# Design review: a minibinder against a cupin domain-containing protein

The target was a cupin domain-containing protein.

Target sequence: MHPAYNMSSTQSMGRLEERNLNTKPDETRKFDKGKLDIANIGDVSIGRFTLEPGWKWSTSVKPIVKTDSCQQHHTGYIISGRMRVRMDNGTEMECGPGDVAIIPPGHDAWVEGNEPCIGIDFTGAKTYAQR

Starting binder sequence: QKNYVTEKQLDDLVDALNKKDIDKARALYRKALEDAKGNPDATEKVEEIMAIFLGFGPFSREETKKLLQ

A model of the two together, with the target as the first chain:
Amino acid sequence: MHPAYNMSSTQSMGRLEERNLNTKPDETRKFDKGKLDIANIGDVSIGRFTLEPGWKWSTSVKPIVKTDSCQQHHTGYIISGRMRVRMDNGTEMECGPGDVAIIPPGHDAWVEGNEPCIGIDFTGAKTYAQR
Amino acid sequence: QKNYVTEKQLDDLVDALNKKDIDKARALYRKALEDAKGNPDATEKVEEIMAIFLGFGPFSREETKKLLQ
């Protein structure tokens, strides 16, 4: 291992760590028809979203953020339930259990069916240079 | 001092978050929480905005930490 490689930034990276989002999330954020349970572990933050039936970005989120569509980039994994995504150009995708998805800016999304949509959001984890 | 937040404060916070102006958003969030102190309804409004942006937003771990500092 090259000794000059940048190892200067990370007090928390030298330890074996775990978190349980069911019993001890670092933070829970609640919003209309949903919540986010957050774990800060090592250099990453991992969120588990729980979106109830009837959640739709354009009705549950748009009144707050006030953009024409969601302008956020998402990388996620669906644990259970189902979600439909519609891009501004009309392209649609349905996500269900076991799916990994990238959702570019410019979309609407909603829970399909009568079960909560539960998934993991990794949006920040793909950016190596953030370190 | 105050125990309410104005619609302009909330709009300014939303605008800063949409623009990913982290320093401005942090300052507006801190001020809004201070102004809401002692008023659960006002506090809930401010926190709902943050929950939406941090729950679905493109903010990195570092950006999230900065926002919450």
């Amino acid at each position: 291992m090259h000794p000059a490689y940048n190892m200067s930034s990370t007090q928390s990276m030298g330890r074996l760590e775990e978190r349980n989002l069911n019993t001890k999330p670092d933070e829970t954020r609640k919003f209309d028809k949903g919540k986010l349970d957050i774990a800060n572990i090592g250099d990453v933050s991992i969120g588990r979203f729980t979106l109830e039936p009837g959640w739709k970005w354009s009705t549950s989120v748009k009144p707050i953020v006030k953009t024409d569509s969601c302008q956020q980039h998402h990388t996620g994994y669906i644990i259970s339930g189902r979600m439909r995504v519609r891009m501004d150009n009309g392209t649609e995708m349905e996500c269900g259990p076991g799916d990994v998805a990238i959702i570019p800016p410019g979309h609407d999304a909603w829970v399909e069916g009568n079960e909560p949509c539960i998934g993991i959001d990794f949006t920040g984890a793909k950016t190596y240079a953030q370190r | 001092q105050k125990n309410y937040v104005t619609e302009k404060q909330l709009d300014d916070l939303v605008d800063a978050l949409n623009k990913k102006d982290i320093d401005k958003a942090r300052a507006l969030y801190r001020k809004a929480l201070e102004d809401a102190k002692g008023n659960p309804d006002a506090t809930e409004k401010v926190e709902e905005i943050m929950a939406i942006f941090l729950g679905f937003g493109p903010f990195s771990r570092e950006e999230t930490k900065k926002l919450l500092q």

All structures and outcomes described here were predicted by a structural model, and none has been verified by measurement.

## 1. Positions 49, 51 and 52

The first binder variant had valine in place of Ile49, aspartate in place of Ala51 and valine in place of Ile52. On the target, Ile49 had touched Ile64, Ala51 had grazed Arg29, Lys30 and Phe31, and Ile52 had rested against Phe31, Val61 and Ile64.

The predicted gain was large, and this became the parent sequence. Both valines contacted target Ile64, while Asp51 formed a salt bridge with target Arg29 and a hydrogen bond to the neighbouring Lys30 backbone. These polar links plausibly helped, although no replacement was tested alone.

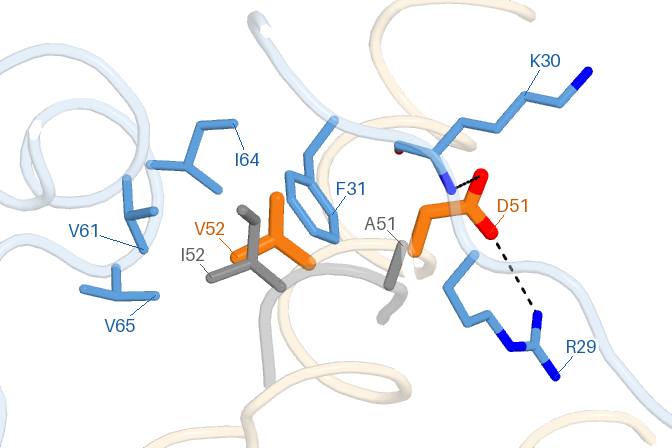
Valine in place of Ile52 and aspartate in place of Ala51, with old side chains gray, new ones orange and target residues, including Arg29, Lys30 and Ile64, blue. In every panel, a dashed line is a polar contact in that particular model; some don't hold up in repeat predictions, and the text doesn't count them.

## 2. Positions 49 and 61

Threonine went in place of Val49, which touched target Ile64, and tyrosine in place of Arg61, which lay against target Asn40 and hydrogen-bonded to the backbone of Gly42 and Val44. A predicted loss followed. The Ile64 and Asn40 contacts survived, but both hydrogen bonds disappeared. Their removal, or threonine's hydroxyl beside a nonpolar residue, could have been responsible.

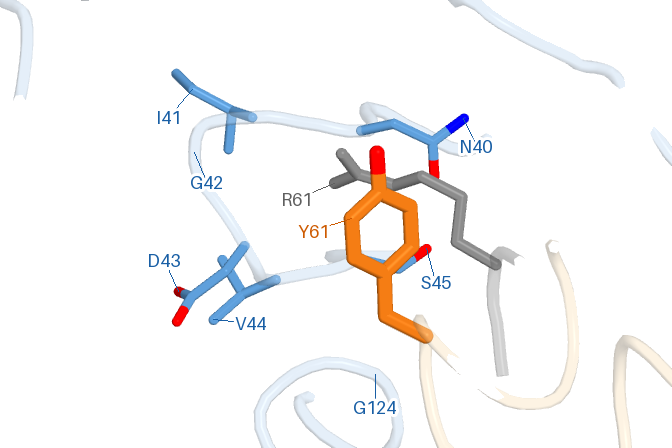
Tyrosine in place of Arg61, near target Asn40, Gly42 and Val44.

## 3. Position 54

Phenylalanine in place of Leu54, which leaned on target Arg29, gave a predicted loss. The ring still reached Arg29, but binder Asp51 lost its hydrogen bond to target Lys30. The extra bulk may have disturbed the local fit.

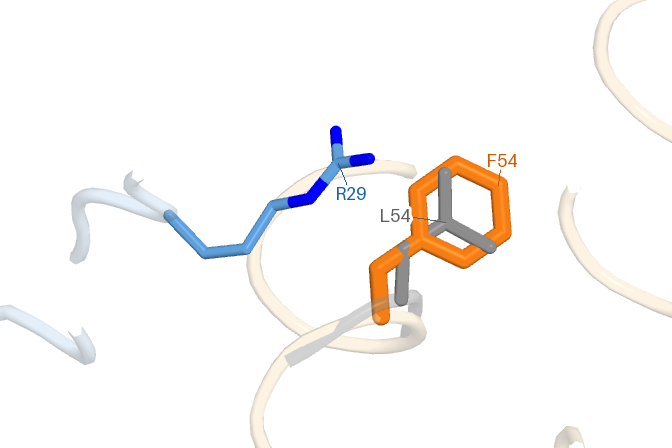
Phenylalanine in place of Leu54, beside target Arg29.

## 4. Position 51

This variant carried tryptophan in place of Asp51, the partner of target Arg29 and the Lys30 backbone. The predicted loss was large, and the binder could not be placed reliably. A bulky, uncharged ring probably both crowded the site and left Arg29 without its counter-charge.

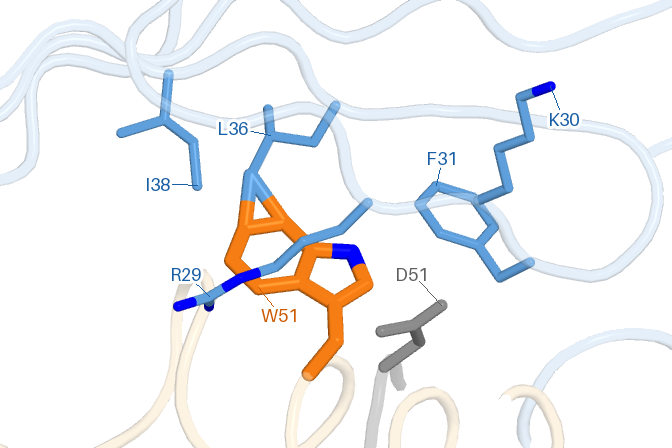
Tryptophan in place of Asp51, with target Arg29, Lys30 and Phe31.

## 5. Positions 18 and 61

Lysine was put in place of Asn18 and glutamate in place of Arg61. Both old residues hydrogen-bonded to the target backbone, Asn18 at Val65 and Arg61 at Gly42 and Val44. The pair brought a large predicted loss, with no dependable binding arrangement. Glutamate cannot donate hydrogen bonds as arginine does, which may have mattered, but the lysine could also have contributed.

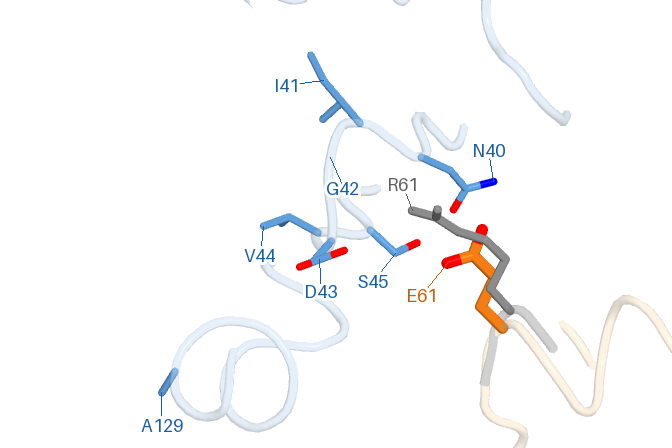
Glutamate in place of Arg61, alongside target Asn40 through Ser45.

## 6. Positions 48 and 51

Serine stood in place of Glu48, which touched target Ile64, and alanine in place of Asp51, which engaged target Arg29 and Lys30. The result was a large predicted loss, and the binder's position became uncertain. Alanine cannot form the salt bridge, so this was consistent with a useful role for Asp51, though shortening residue 48 may have cost packing too.

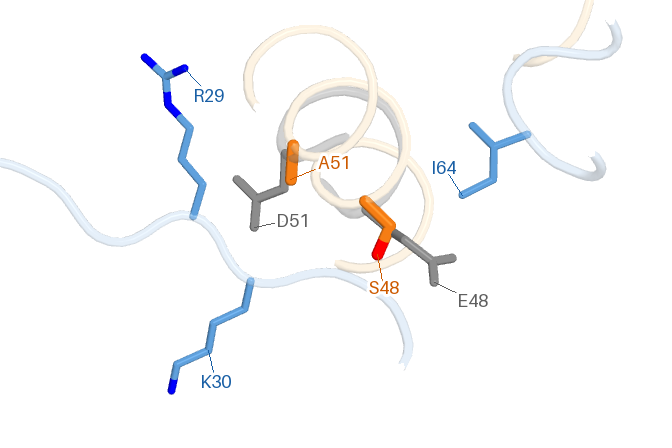
Alanine in place of Asp51 and serine in place of Glu48, with target Arg29, Lys30 and Ile64.

## 7. Positions 58 and 62

Next came glycine in place of Pro58, a loop residue that brushed target Gln72, and aspartate in place of Glu62, which had no lasting target contact. A predicted gain made this the parent sequence.

The Gly58 backbone hydrogen-bonded to Gln72, while Asp62 found no steady partner and binder Asp51 lost its bond to target Lys30. Glycine offers flexibility and a backbone NH that proline lacks, which may have helped the loop settle, but its effect was not separated from that of Asp62.

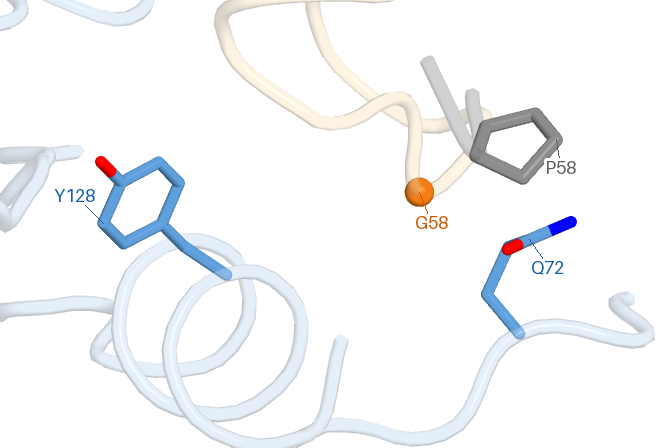
Glycine in place of Pro58, near target Gln72 and Tyr128.

## 8. Positions 14, 56 and 57

The replacements were phenylalanine in place of Val14, tyrosine in place of Phe56 and leucine in place of Gly57. Val14 had touched target Val65, Phe56 had nestled against target Phe31, Trp55 and Val61, and the Gly57 backbone had hydrogen-bonded to target Gln72. Together they produced a large predicted loss and no trustworthy complex. All three residues grew, so crowding was one possible cause.

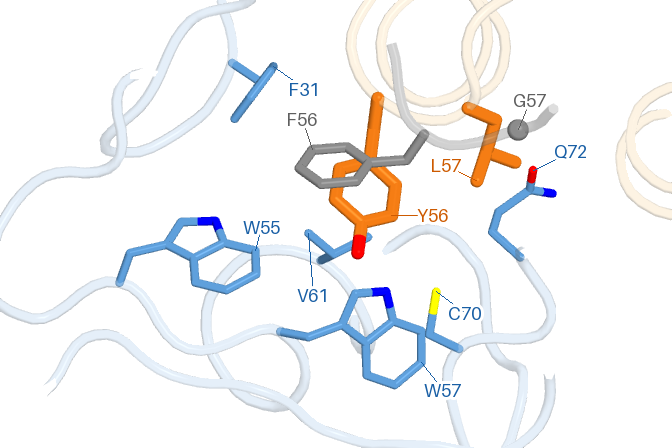
Tyrosine in place of Phe56 and leucine in place of Gly57, with target Phe31, Trp55, Val61 and Gln72.

## 9. Positions 14, 49 and 56

This variant combined tryptophan in place of Val14, asparagine in place of Val49 and threonine in place of Phe56. The valines had contacted target Val65 and Ile64 respectively, and the ring had met target Phe31, Trp55 and Val61. There was a large predicted loss. The model could not settle on a placement, perhaps because several hydrophobic contacts were disrupted at once.

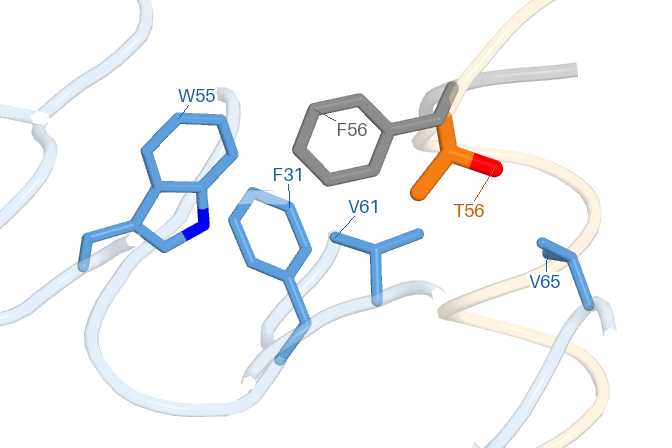
Threonine in place of Phe56, with the variant overlaid on the parent's pose near target Phe31, Trp55 and Val61.

## 10. Positions 20, 56 and 57

Arginine went in place of Lys20, lysine in place of Phe56 and threonine in place of Gly57. Lys20 had skimmed target Gln72, Gly57 had hydrogen-bonded to it, and Phe56 had sat against target Phe31, Trp55 and Val61.

The predicted loss was large. Arg20 stayed peripheral, Lys56 no longer reached Trp55, and Thr57 lacked the Gln72 bond. Binder Asp51 also lost its packing against target Arg29. A charge among nonpolar residues, a less flexible loop, or both probably accounted for this.

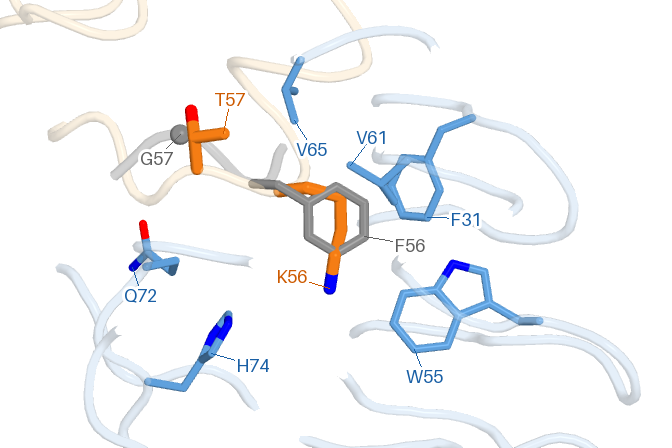
Lysine in place of Phe56 and threonine in place of Gly57, with target Phe31, Trp55, Val61 and Gln72.

## 11. Position 48

Tyrosine was tried in place of Glu48, which rested on target Ile64. The prediction was essentially unchanged, and the parent sequence was kept. Tyr48 touched target Phe31 and Ile64 and hydrogen-bonded to the target's Asp32 backbone. However, binder Asp51 lost packing with target Arg29, and binder Gly58 lost its bond to target Gln72, possibly cancelling the benefit.

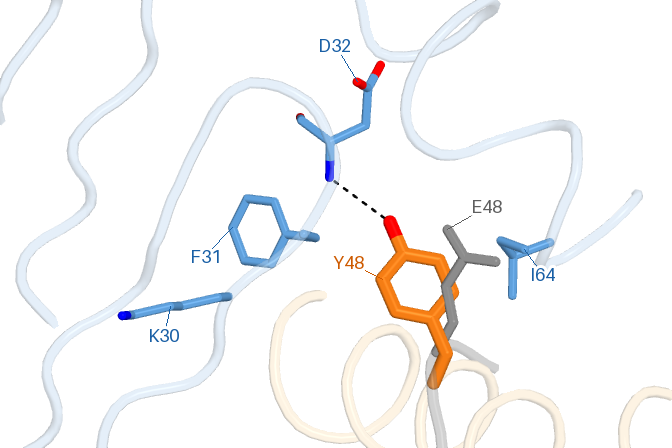
Tyrosine in place of Glu48, near target Phe31, Asp32 and Ile64.

## 12. Position 54

With glutamate in place of Leu54, which lay along target Arg29, the binder showed a large predicted loss. Glu54 made a salt bridge with Arg29 but also came close to target Glu27. Repulsion and the loss of leucine's nonpolar surface probably outweighed the new pairing.

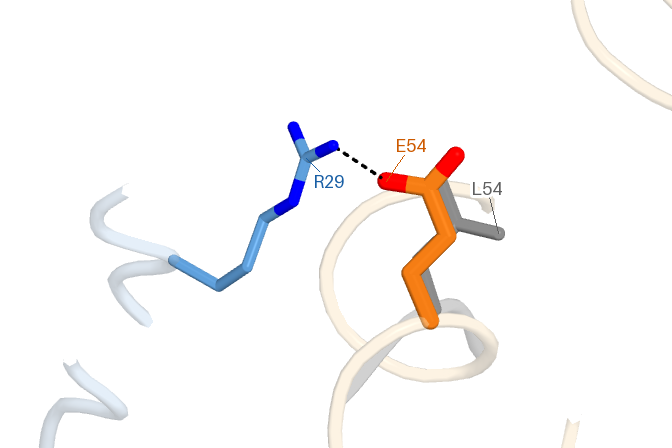
Glutamate in place of Leu54, beside target Arg29.

## 13. Position 52

Serine in place of Val52, a neighbour of target Ile64, caused a large predicted loss. Ser52 still touched Ile64, but binder Phe56 traded target Val61 for target Phe49, Leu51 and His74, and binder Gly58 lost its bond to target Gln72. A nonpolar side chain at 52 apparently helped seat the surrounding interface.

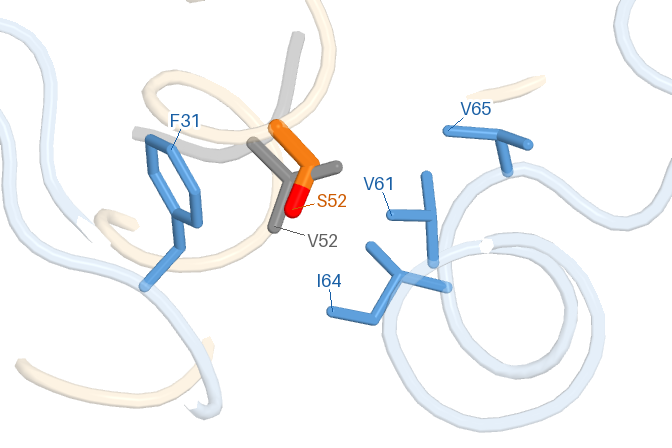
Serine in place of Val52, with target Phe31, Val61, Ile64 and Val65.

## 14. Positions 48, 51 and 54

This variant had valine in place of Glu48, serine in place of Asp51 and arginine in place of Leu54. Glu48 had contacted target Ile64, and the other two had contacted target Arg29.

A large predicted loss resulted. The binder shifted, Val48 scarcely reached Ile64, Ser51 touched Arg29 without a salt bridge, and binder Gly58 let go of target Gln72. Arg54 paired with target Glu27 but approached the like-charged Arg29. Taken with the glutamate variant, this suggested that either charge at 54 met a repelling neighbour, although the other replacements may have shared the blame.

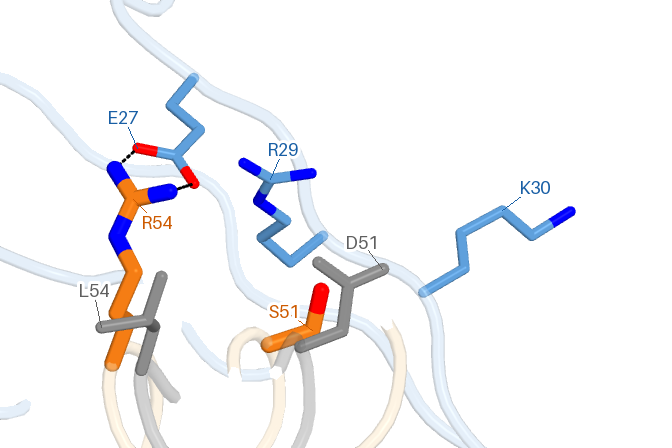
Serine in place of Asp51 and arginine in place of Leu54, with target Glu27, Arg29 and Lys30.

## 15. Position 55

Alanine went in place of Gly55, which made only glancing contact with target Arg29 and Leu36. This gave a large predicted gain and became the parent sequence.

Ala55 fitted against target Arg29, Phe31 and Leu36. Binder Asp51 regained its bond to target Lys30, and binder Phe56 added a contact with target Trp57. The methyl group probably filled a small gap, and alanine's preference for helices may also have steadied the binder's third helix.

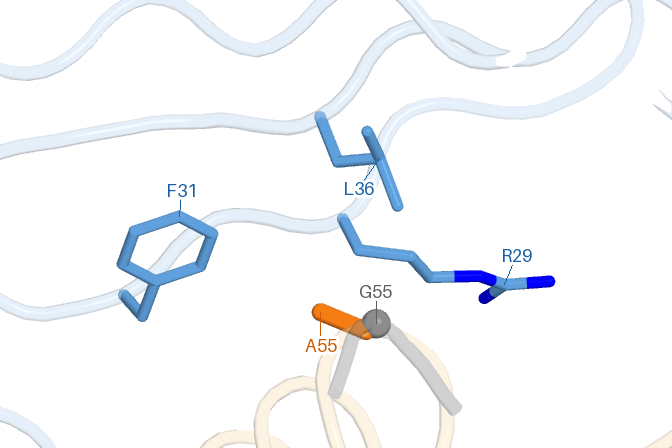
Alanine in place of Gly55, with target Arg29, Phe31 and Leu36.

## 16. Positions 18, 55 and 56

Tyrosine was put in place of Asn18, aspartate in place of Ala55 and valine in place of Phe56. On the target, Asn18 had bonded to the Val65 backbone, Ala55 had touched Arg29, Phe31 and Leu36, and Phe56 had met Phe31, Trp55, Trp57 and Val61. The combination led to a large predicted loss, with no reliable placement. Burying a charge at 55 and removing the ring at 56 were plausible causes, inseparable here from the change at 18.

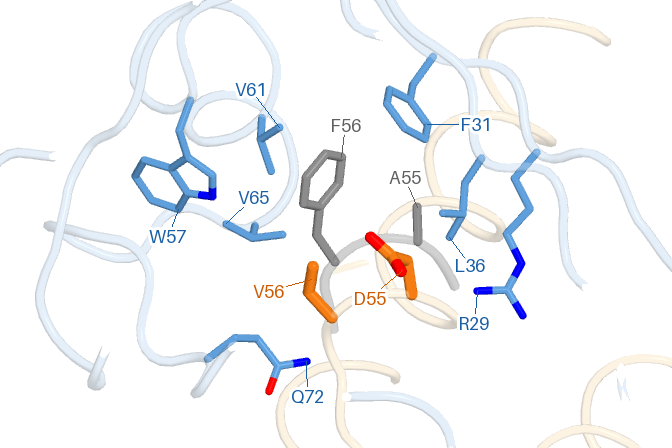
Aspartate in place of Ala55 and valine in place of Phe56, with target Arg29, Phe31, Leu36, Trp57 and Val61.

## The best design and what the predictions favored

The best design was variant 15, which carried Val49, Asp51, Val52, Ala55, Gly58 and Asp62. It showed a large predicted gain over the start, and its interface was modelled with confidence.

Final binder sequence: QKNYVTEKQLDDLVDALNKKDIDKARALYRKALEDAKGNPDATEKVEEVMDVFLAFGGFSRDETKKLLQ

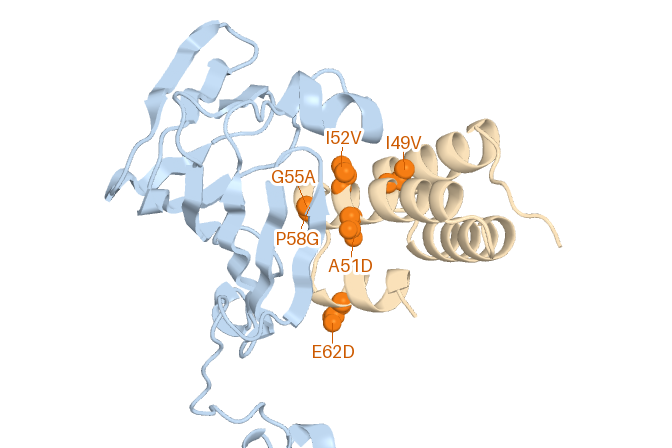
The whole final complex, with the target pale blue, the binder pale orange and side chains that differ from the start as orange spheres.

The predictions favored a largely nonpolar face on the binder's third helix: alanine at 55 against target Arg29, Phe31 and Leu36, phenylalanine at 56 among target Phe31, Trp55, Trp57 and Val61, and valines at 49 and 52 on target Ile64. Binder Phe53, never varied, covered target Val65. Target Arg29 was best served by aspartate at binder position 51 and leucine at 54, while position 48 accepted glutamate or tyrosine.

Around this core, the favored binder kept polar links from Asp11 to target Lys66, from Asn18 and Arg61 to the target backbone, and from a glycine-rich loop at 57 and 58 to target Gln72. None of these was tested in isolation.

Single replacements argued against tryptophan at 51, serine at 52, and phenylalanine or glutamate at 54. Combined replacements argued, less directly, against arginine at 54, charge at 55, and giving up Phe56, Gly57 or Arg61.